# A nanobody against cobyrinic acid a,c-diamide synthase

The target is bacterial cobyrinic acid a,c-diamide synthase: MNTFIHIYKRFYIMSLKIITFANHKGGVSKTTSTASIGACMARMGKKVLLIDLDGQANLTLYFIPNEDEVQTSIFDSLVDGAPLLVKHIRENLDLVPSSLEMASAEIALTNLLAREQLLSRLLEPVKQNYDYILIDCPPSLGIVTTNAFLAADEIIVPMTPELLPLKGMRMLDSFVSTLQRVKPNLRLGGVFIARFNHRKLNKVVEQAVKSRYETITMQTRIRENIALAESAGSGQSIFEYDPQSNGAKDYQALTEEIISRNQ

The starting nanobody, numbered sequentially along its chain, is: EVQLVESGGGLVQAGGSLRLSCAASGSISSIRSMGWYRQAPGKQRVVVASINSRGSTYYSNSVKGRFTISRDNAKNTVYLQMNSLKPEDTAVYYCWLLDRSLNSYWGQGTQVTVSS

Predicted starting complex, target first:
């Protein structure tokens, strides 16, 4: 009895996974995926921290629609050394909010020592509190995204089924390769298609993605679903807003796939 | 190597006061912030208060108005004045230092127990 309890505690403590959701191209459902996967993990009993690094603060506004409730943000921690301000959102789900000042982060961080590693260091005080940390980064390949990648154990890339998805992915692949010189274990851990429908172009793009990324292509795809957009506007997760929607079913399946790959 | 030594913990009645101090020593290059985290029994470690090199302070909502953080730059020492203590303030309090490169350093912790 005591041996099994001790082994279980050690395994649980060592299971923290930090995941960055990234694509340098905007409008690829990155924020919706971060919010939905995080909410799903929390509903499954995982302790989850969401981190919003984007100056548009869409992940923050998703859960905290009243901007007056955000007094300090990730920007204050990166620039002024404030501790991470963690907001409780739902059972097992916490958020570090962003703010508009993050749009100026490239300039503000220029003079800081170790400016590529700031987020990973800021996470140290809070890491032991969570099973998963999910980072929503801006659609750029600058210093903020570098911070998100260097803090992460793996990168998951949502894609929409557009004509030129693989051209943009070559830039992301090169960026990851560059960062592997600093963090050799950094990897592209998953690629999945969001806003999928049954038009021919979607299937052509899906096959191209599967051919390029093989085993890191996730089996689950997220179907186009109006309830996902409506839930974001309502401040509710898809599981609260419309638990029977295709969006809820697809994000449930995707989250289970992500968790099973980390075991 | 940076070393942090806390003092001032103990047992106090609800409504009472305690003053924690934390002295930093060793190879201190540049201090970005100092402060306090706490961990209650069965709970997660959370921030209490911090003060940066320019004197800007942060307080968690649970302690705002009751706790005051201050710093003596000449001594590399941070203080936490804890007034109007409540049983829910019972925790191990850890001194925290953030250097110029955002590396975190921790004290060993000091117990604060507030009896009702």

All structures and effects described here are computed predictions, judged at the binding interface rather than measured.

## CDR2 and the target loop around P83

Is it true that S50M would leave binding unaffected?

Result: No, predicted binding drops sharply. The binder's small S50, in CDR2, rests against target P83, and with methionine there the complex cannot be modelled reliably. The longer side chain probably lacks room. The starting design remains the incumbent, the best so far.

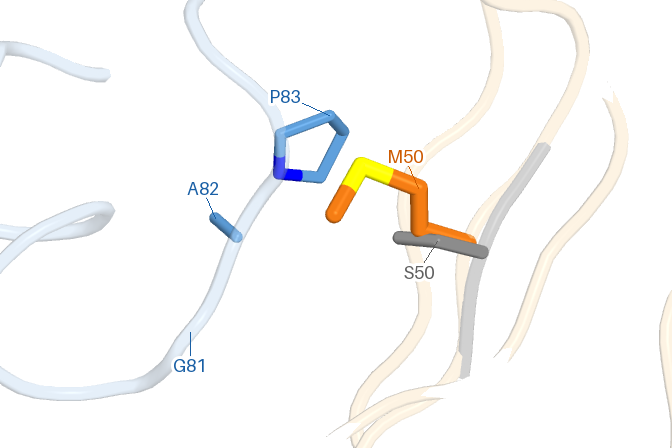
S50M overlaid on the earlier pose near target G81, A82 and P83, with the old side chain gray, the new one orange and target residues blue. Throughout, dashed lines are the polar contacts of just the one model drawn; the text counts only contacts that most of the models share.

Is the Y58M mutant worse at binding than the incumbent?

Result: Yes, it is predicted to be worse. In CDR2, Y58 lies against target P83 and L85, whereas methionine keeps only P83. Binder N52 also loses its hydrogen bond to the target's D80 backbone, and binder L102 and N103 lose contact with target L122 and R121, respectively. A flexible chain seems to cover this surface less well than a broad ring.

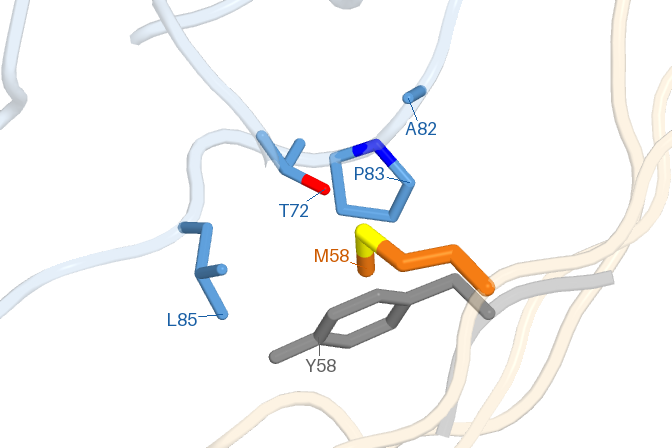
Y58M beside target T72, A82, P83 and L85.

## CDR3 and CDR2 along the target's helices and loops

What is the verdict on L102R?

Result: Beneficial, in the prediction. L102, in CDR3, sits against the target's helical residues L118, R121 and L122. Arginine keeps those contacts and adds hydrogen bonds to the backbone of target L78 and V79. Its long stem can plausibly stand in for leucine while its polar tip reaches a second helix. This mutant becomes the incumbent.

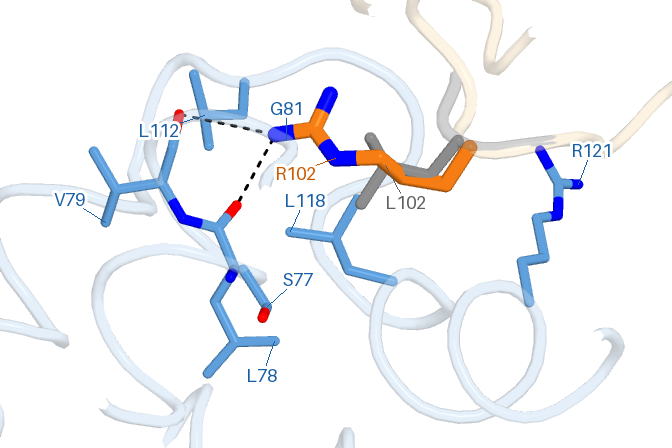
L102R among target L78, V79, L118 and R121.

Is R100Y worth making?

Result: Probably not; binding is predicted to fall steeply. R100, also in CDR3, only grazes target L113, yet the tyrosine mutant has no dependable docked position. So light a contact does not explain the loss.

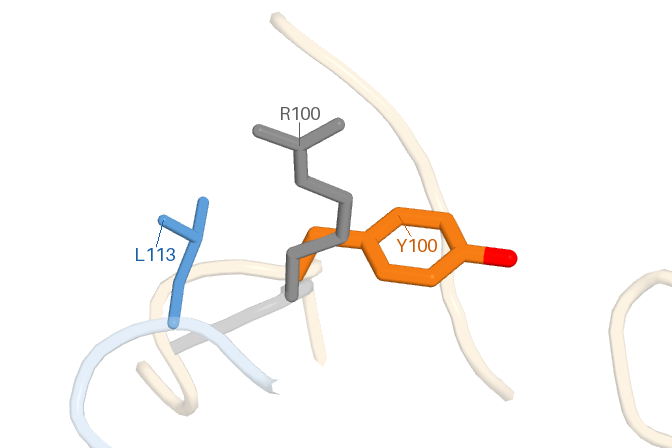
R100Y near target L113.

Does Y58F improve or worsen binding?

Result: It worsens predicted binding. In the incumbent, binder Y58 touches target T72, P83 and L85. Without the hydroxyl, the nanobody is modelled in a different pose, where F58 meets target M44, E256, I259 and S260 and its backbone hydrogen-bonds to Q263. The ring alone appears insufficient, although the tyrosine shows no hydrogen bond here that would explain why.

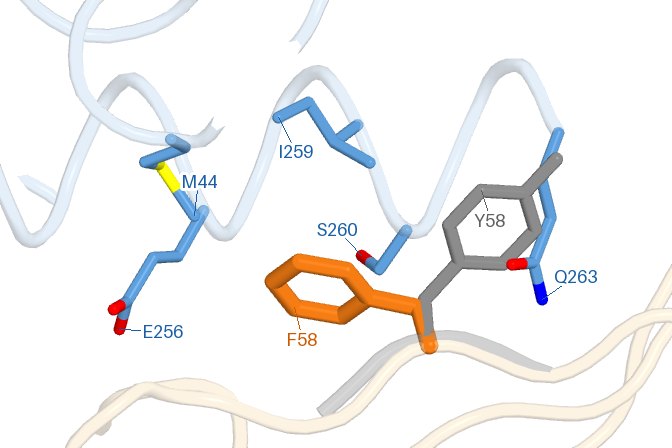
Y58F near target M44, E256, I259, S260 and Q263, with the old binder overlaid on the new pose.

Would R100W leave binding as it is?

Result: No, a large drop is predicted. Trading binder R100's glancing contact with target L113 for tryptophan leaves no trustworthy pose. Both aromatic changes fare alike, so arginine's flexibility or charge may matter in ways the contacts do not show.

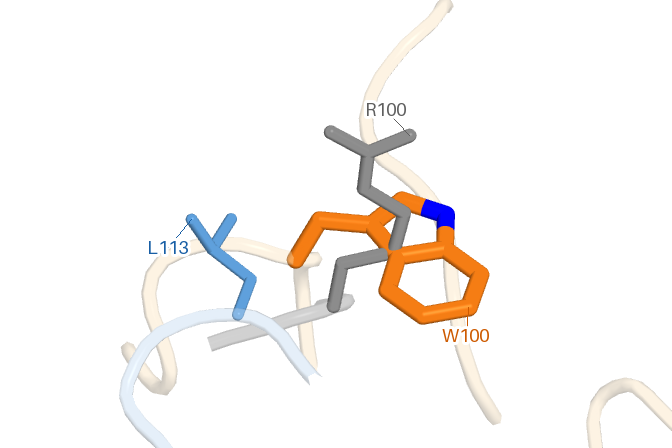
R100W overlaid on the earlier pose near target L113.

Does the R54G mutant bind less well than the incumbent?

Result: Yes, far less well in the model. R54, in CDR2, forms a salt bridge with target D80. Glycine makes no lasting contact with the target, and the nanobody docks differently. Losing the charge pair may be responsible, though glycine can also loosen a loop.

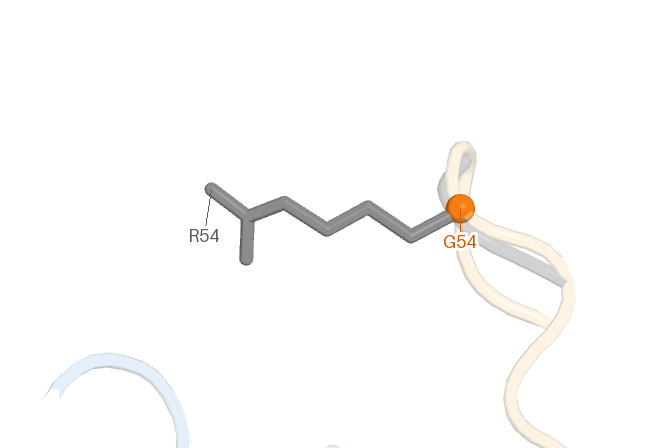
R54G with the old binder overlaid on the new pose, and no target residue close enough to draw.

What is the verdict on R102V?

Result: Strongly detrimental to predicted binding. Binder R102 spans from target L118, R121 and L122 to the backbone of L78 and V79. With valine, no convincing complex emerges. Valine is hydrophobic like the original leucine, but shorter and branched near the backbone, so it probably cannot fill the site.

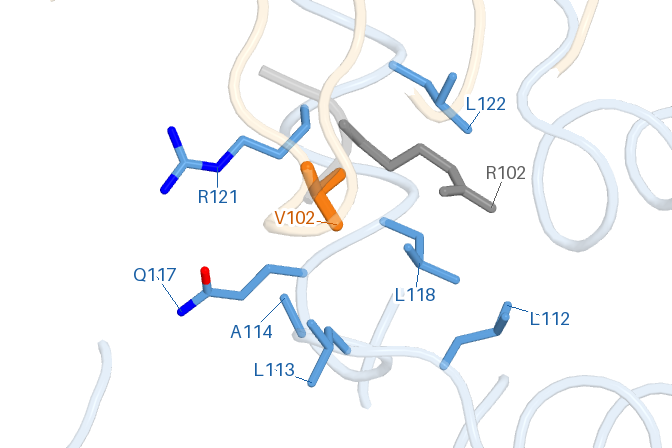
R102V near target L113, L118, R121 and L122.

Is N103S worth a try?

Result: Probably not; a steep fall in binding is expected. N103, in CDR3, just brushes target R121, but with serine the nanobody's placement becomes uncertain. Asparagine might help shape the loop; its contact alone cannot account for the effect.

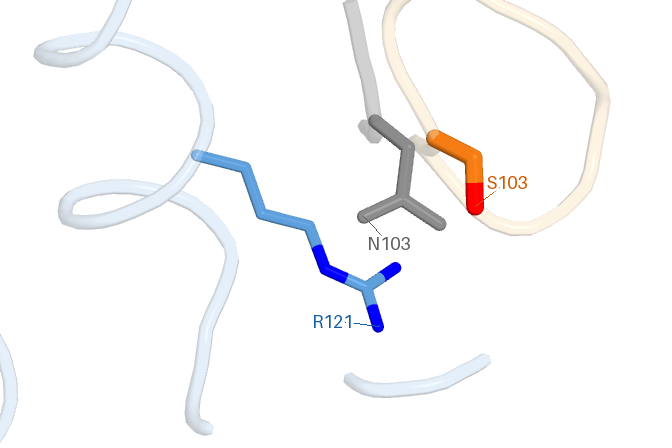
N103S beside target R121.

## CDR1, CDR3 and CDR2 around target L78 to P83

Does R32K help or hurt binding?

Result: It helps, according to the prediction. R32, in CDR1, hydrogen-bonds to the backbone of target V79 and leans on D80. Lysine gives up that bond but touches both D80 and G81. It keeps a positive charge near the acidic D80, and its slimmer tip may fit better where the helix ends. The incumbent now carries R32K/L102R.

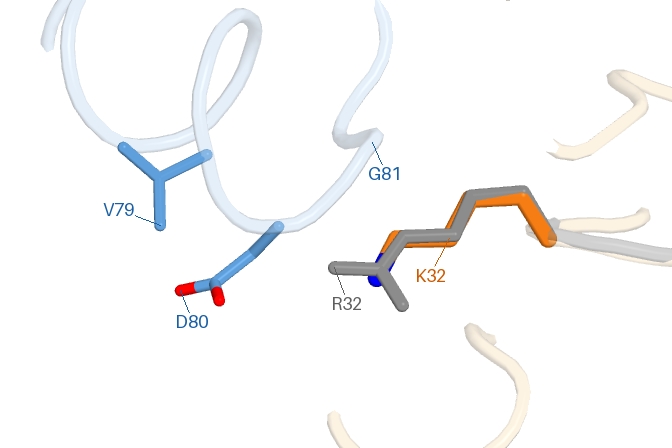
R32K beside target V79, D80 and G81.

Is it true that R102Q would make no difference to binding?

Result: No, predicted binding falls a long way. Glutamine still touches target L118 and R121, but loses L122 and arginine's bonds to L78 and V79, bonding instead to the L113 backbone. Binder R45, N52 and S101 lose their hydrogen bonds to target P125, D80 and R121, respectively. Binder K32 gains one to the target's L78 backbone and binder S33 gains contact with G81, apparently too little to compensate. Polarity alone does not seem to serve position 102.

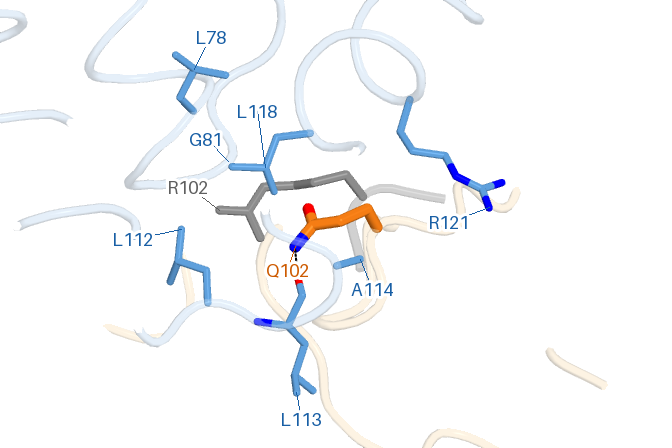
Target L78, L113, L118 and R121 around R102Q.

Is the W96H mutant a weaker binder than the incumbent?

Result: No, the two are predicted to be comparable. W96, at the base of CDR3, packs against target P83, while histidine meets P125 instead. Binder Y58 picks up P83 and lets go of target D76. Exchanging one proline contact for another may keep the balance even. The incumbent retains W96.

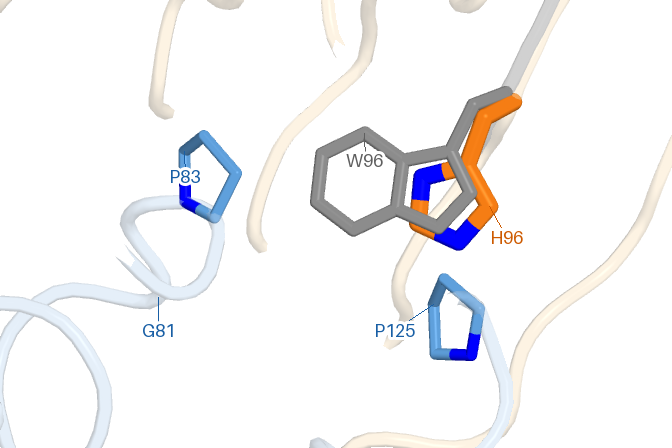
W96H near target G81, P83 and P125.

What is the verdict on Y58R?

Result: Highly detrimental, as modelled. Binder Y58 now lies against target T72, D76 and A82. Arginine might be expected to pair with D76, yet the mutant has no reliable pose. With methionine and phenylalanine also behind, the site seems to favor a ring and a hydroxyl together.

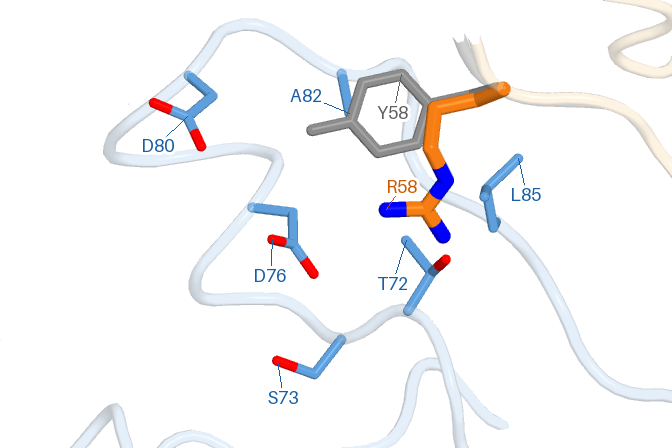
Y58R overlaid on the earlier pose near target T72, D76, D80 and A82.

Is R102F worth making?

Result: Probably, yes; a gain in binding is predicted. Phenylalanine gives up arginine's hydrogen bonds but packs against target L78 and G81 as well as L118, R121 and L122. Elsewhere, binder K32 gains a hydrogen bond to the target's V79 backbone and binder Y58 gains one to D80. Binder R45 loses its bond to the target's P125 backbone, and binder R54 loses its salt bridge with D80, so that bridge is not needed in every design.

Both changes that improve position 102 reach L78 while keeping L122, which suggests that spanning this leucine-lined site matters more than charge. The incumbent becomes R32K/L102F.

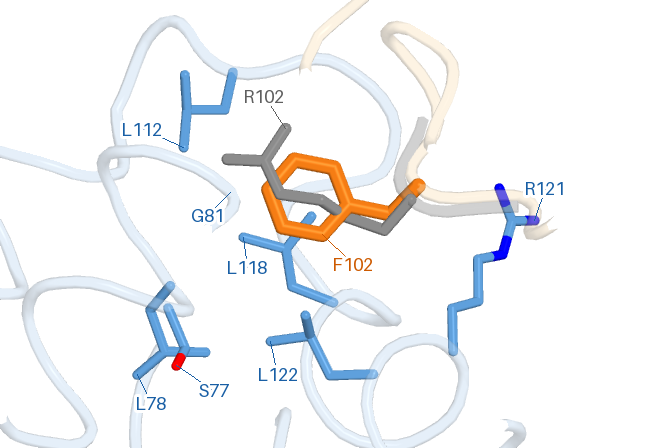
R102F among target L78, G81, L118, R121 and L122.

Does S33K improve or worsen binding?

Result: It greatly worsens predicted binding. S33, in CDR1, hydrogen-bonds to the backbone of target D80 and G81, and with lysine no credible pose is found. Although acidic residues lie nearby, a long side chain probably cannot fit so close to the target's main chain.

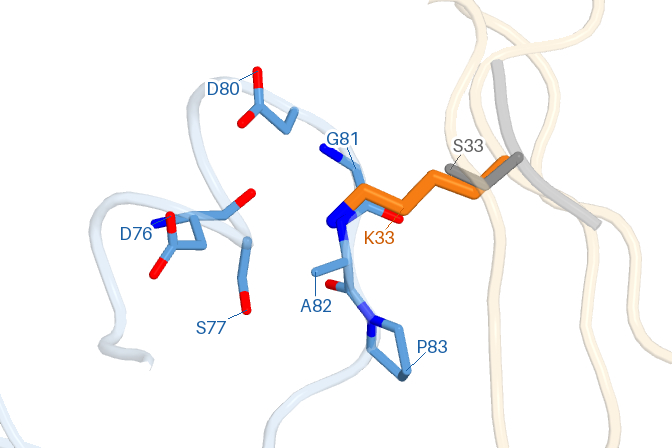
S33K overlaid on the earlier pose near target D76, D80, G81 and P83.

## What this target wants from a binder

The best design overall is R32K/L102F, which has a confidently modelled interface and is predicted to bind far better than the starting nanobody.

Its sequence is: EVQLVESGGGLVQAGGSLRLSCAASGSISSIKSMGWYRQAPGKQRVVVASINSRGSTYYSNSVKGRFTISRDNAKNTVYLQMNSLKPEDTAVYYCWLLDRSFNSYWGQGTQVTVSS

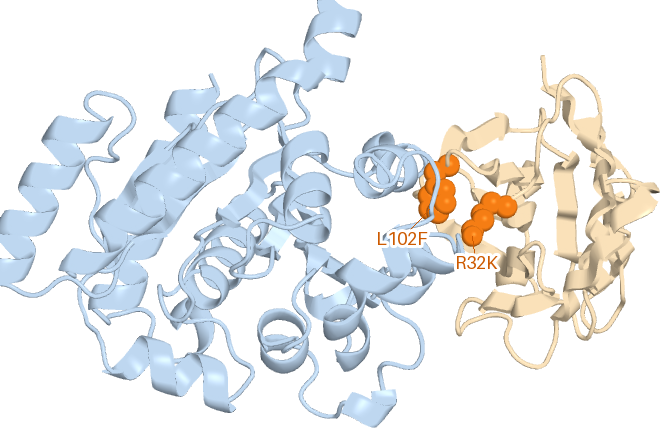
The whole final complex, with the target pale blue, the binder pale orange and the side chains that differ from the start as orange spheres.

The predictions favor a large side chain at binder position 102 that bridges target L78 and the L118, R121 and L122 patch. Phenylalanine does best, followed by arginine and then leucine, while valine and glutamine fare badly.

Along target V79 to G81, they favor lysine over arginine at binder position 32, and a small serine at 33 that bonds to the backbone. Binder N52 adds another backbone bond there. Position 58 prefers tyrosine, which packs on the neighboring surface and hydrogen-bonds to target D80.

Target P83 is cradled by binder Y37, V47, S50 and W96. Of these, position 50 appears to need a small residue, while 96 tolerates histidine. Framework residues Q44 and R45 bond to target N129 and W106 rests on P125, though no mutant tests them.

The predictions argue against long side chains at binder positions 33 and 50, aromatic rings at 100, glycine at 54 and serine at 103. As R100 and N103 illustrate, a residue that hardly touches the target is not necessarily free to change.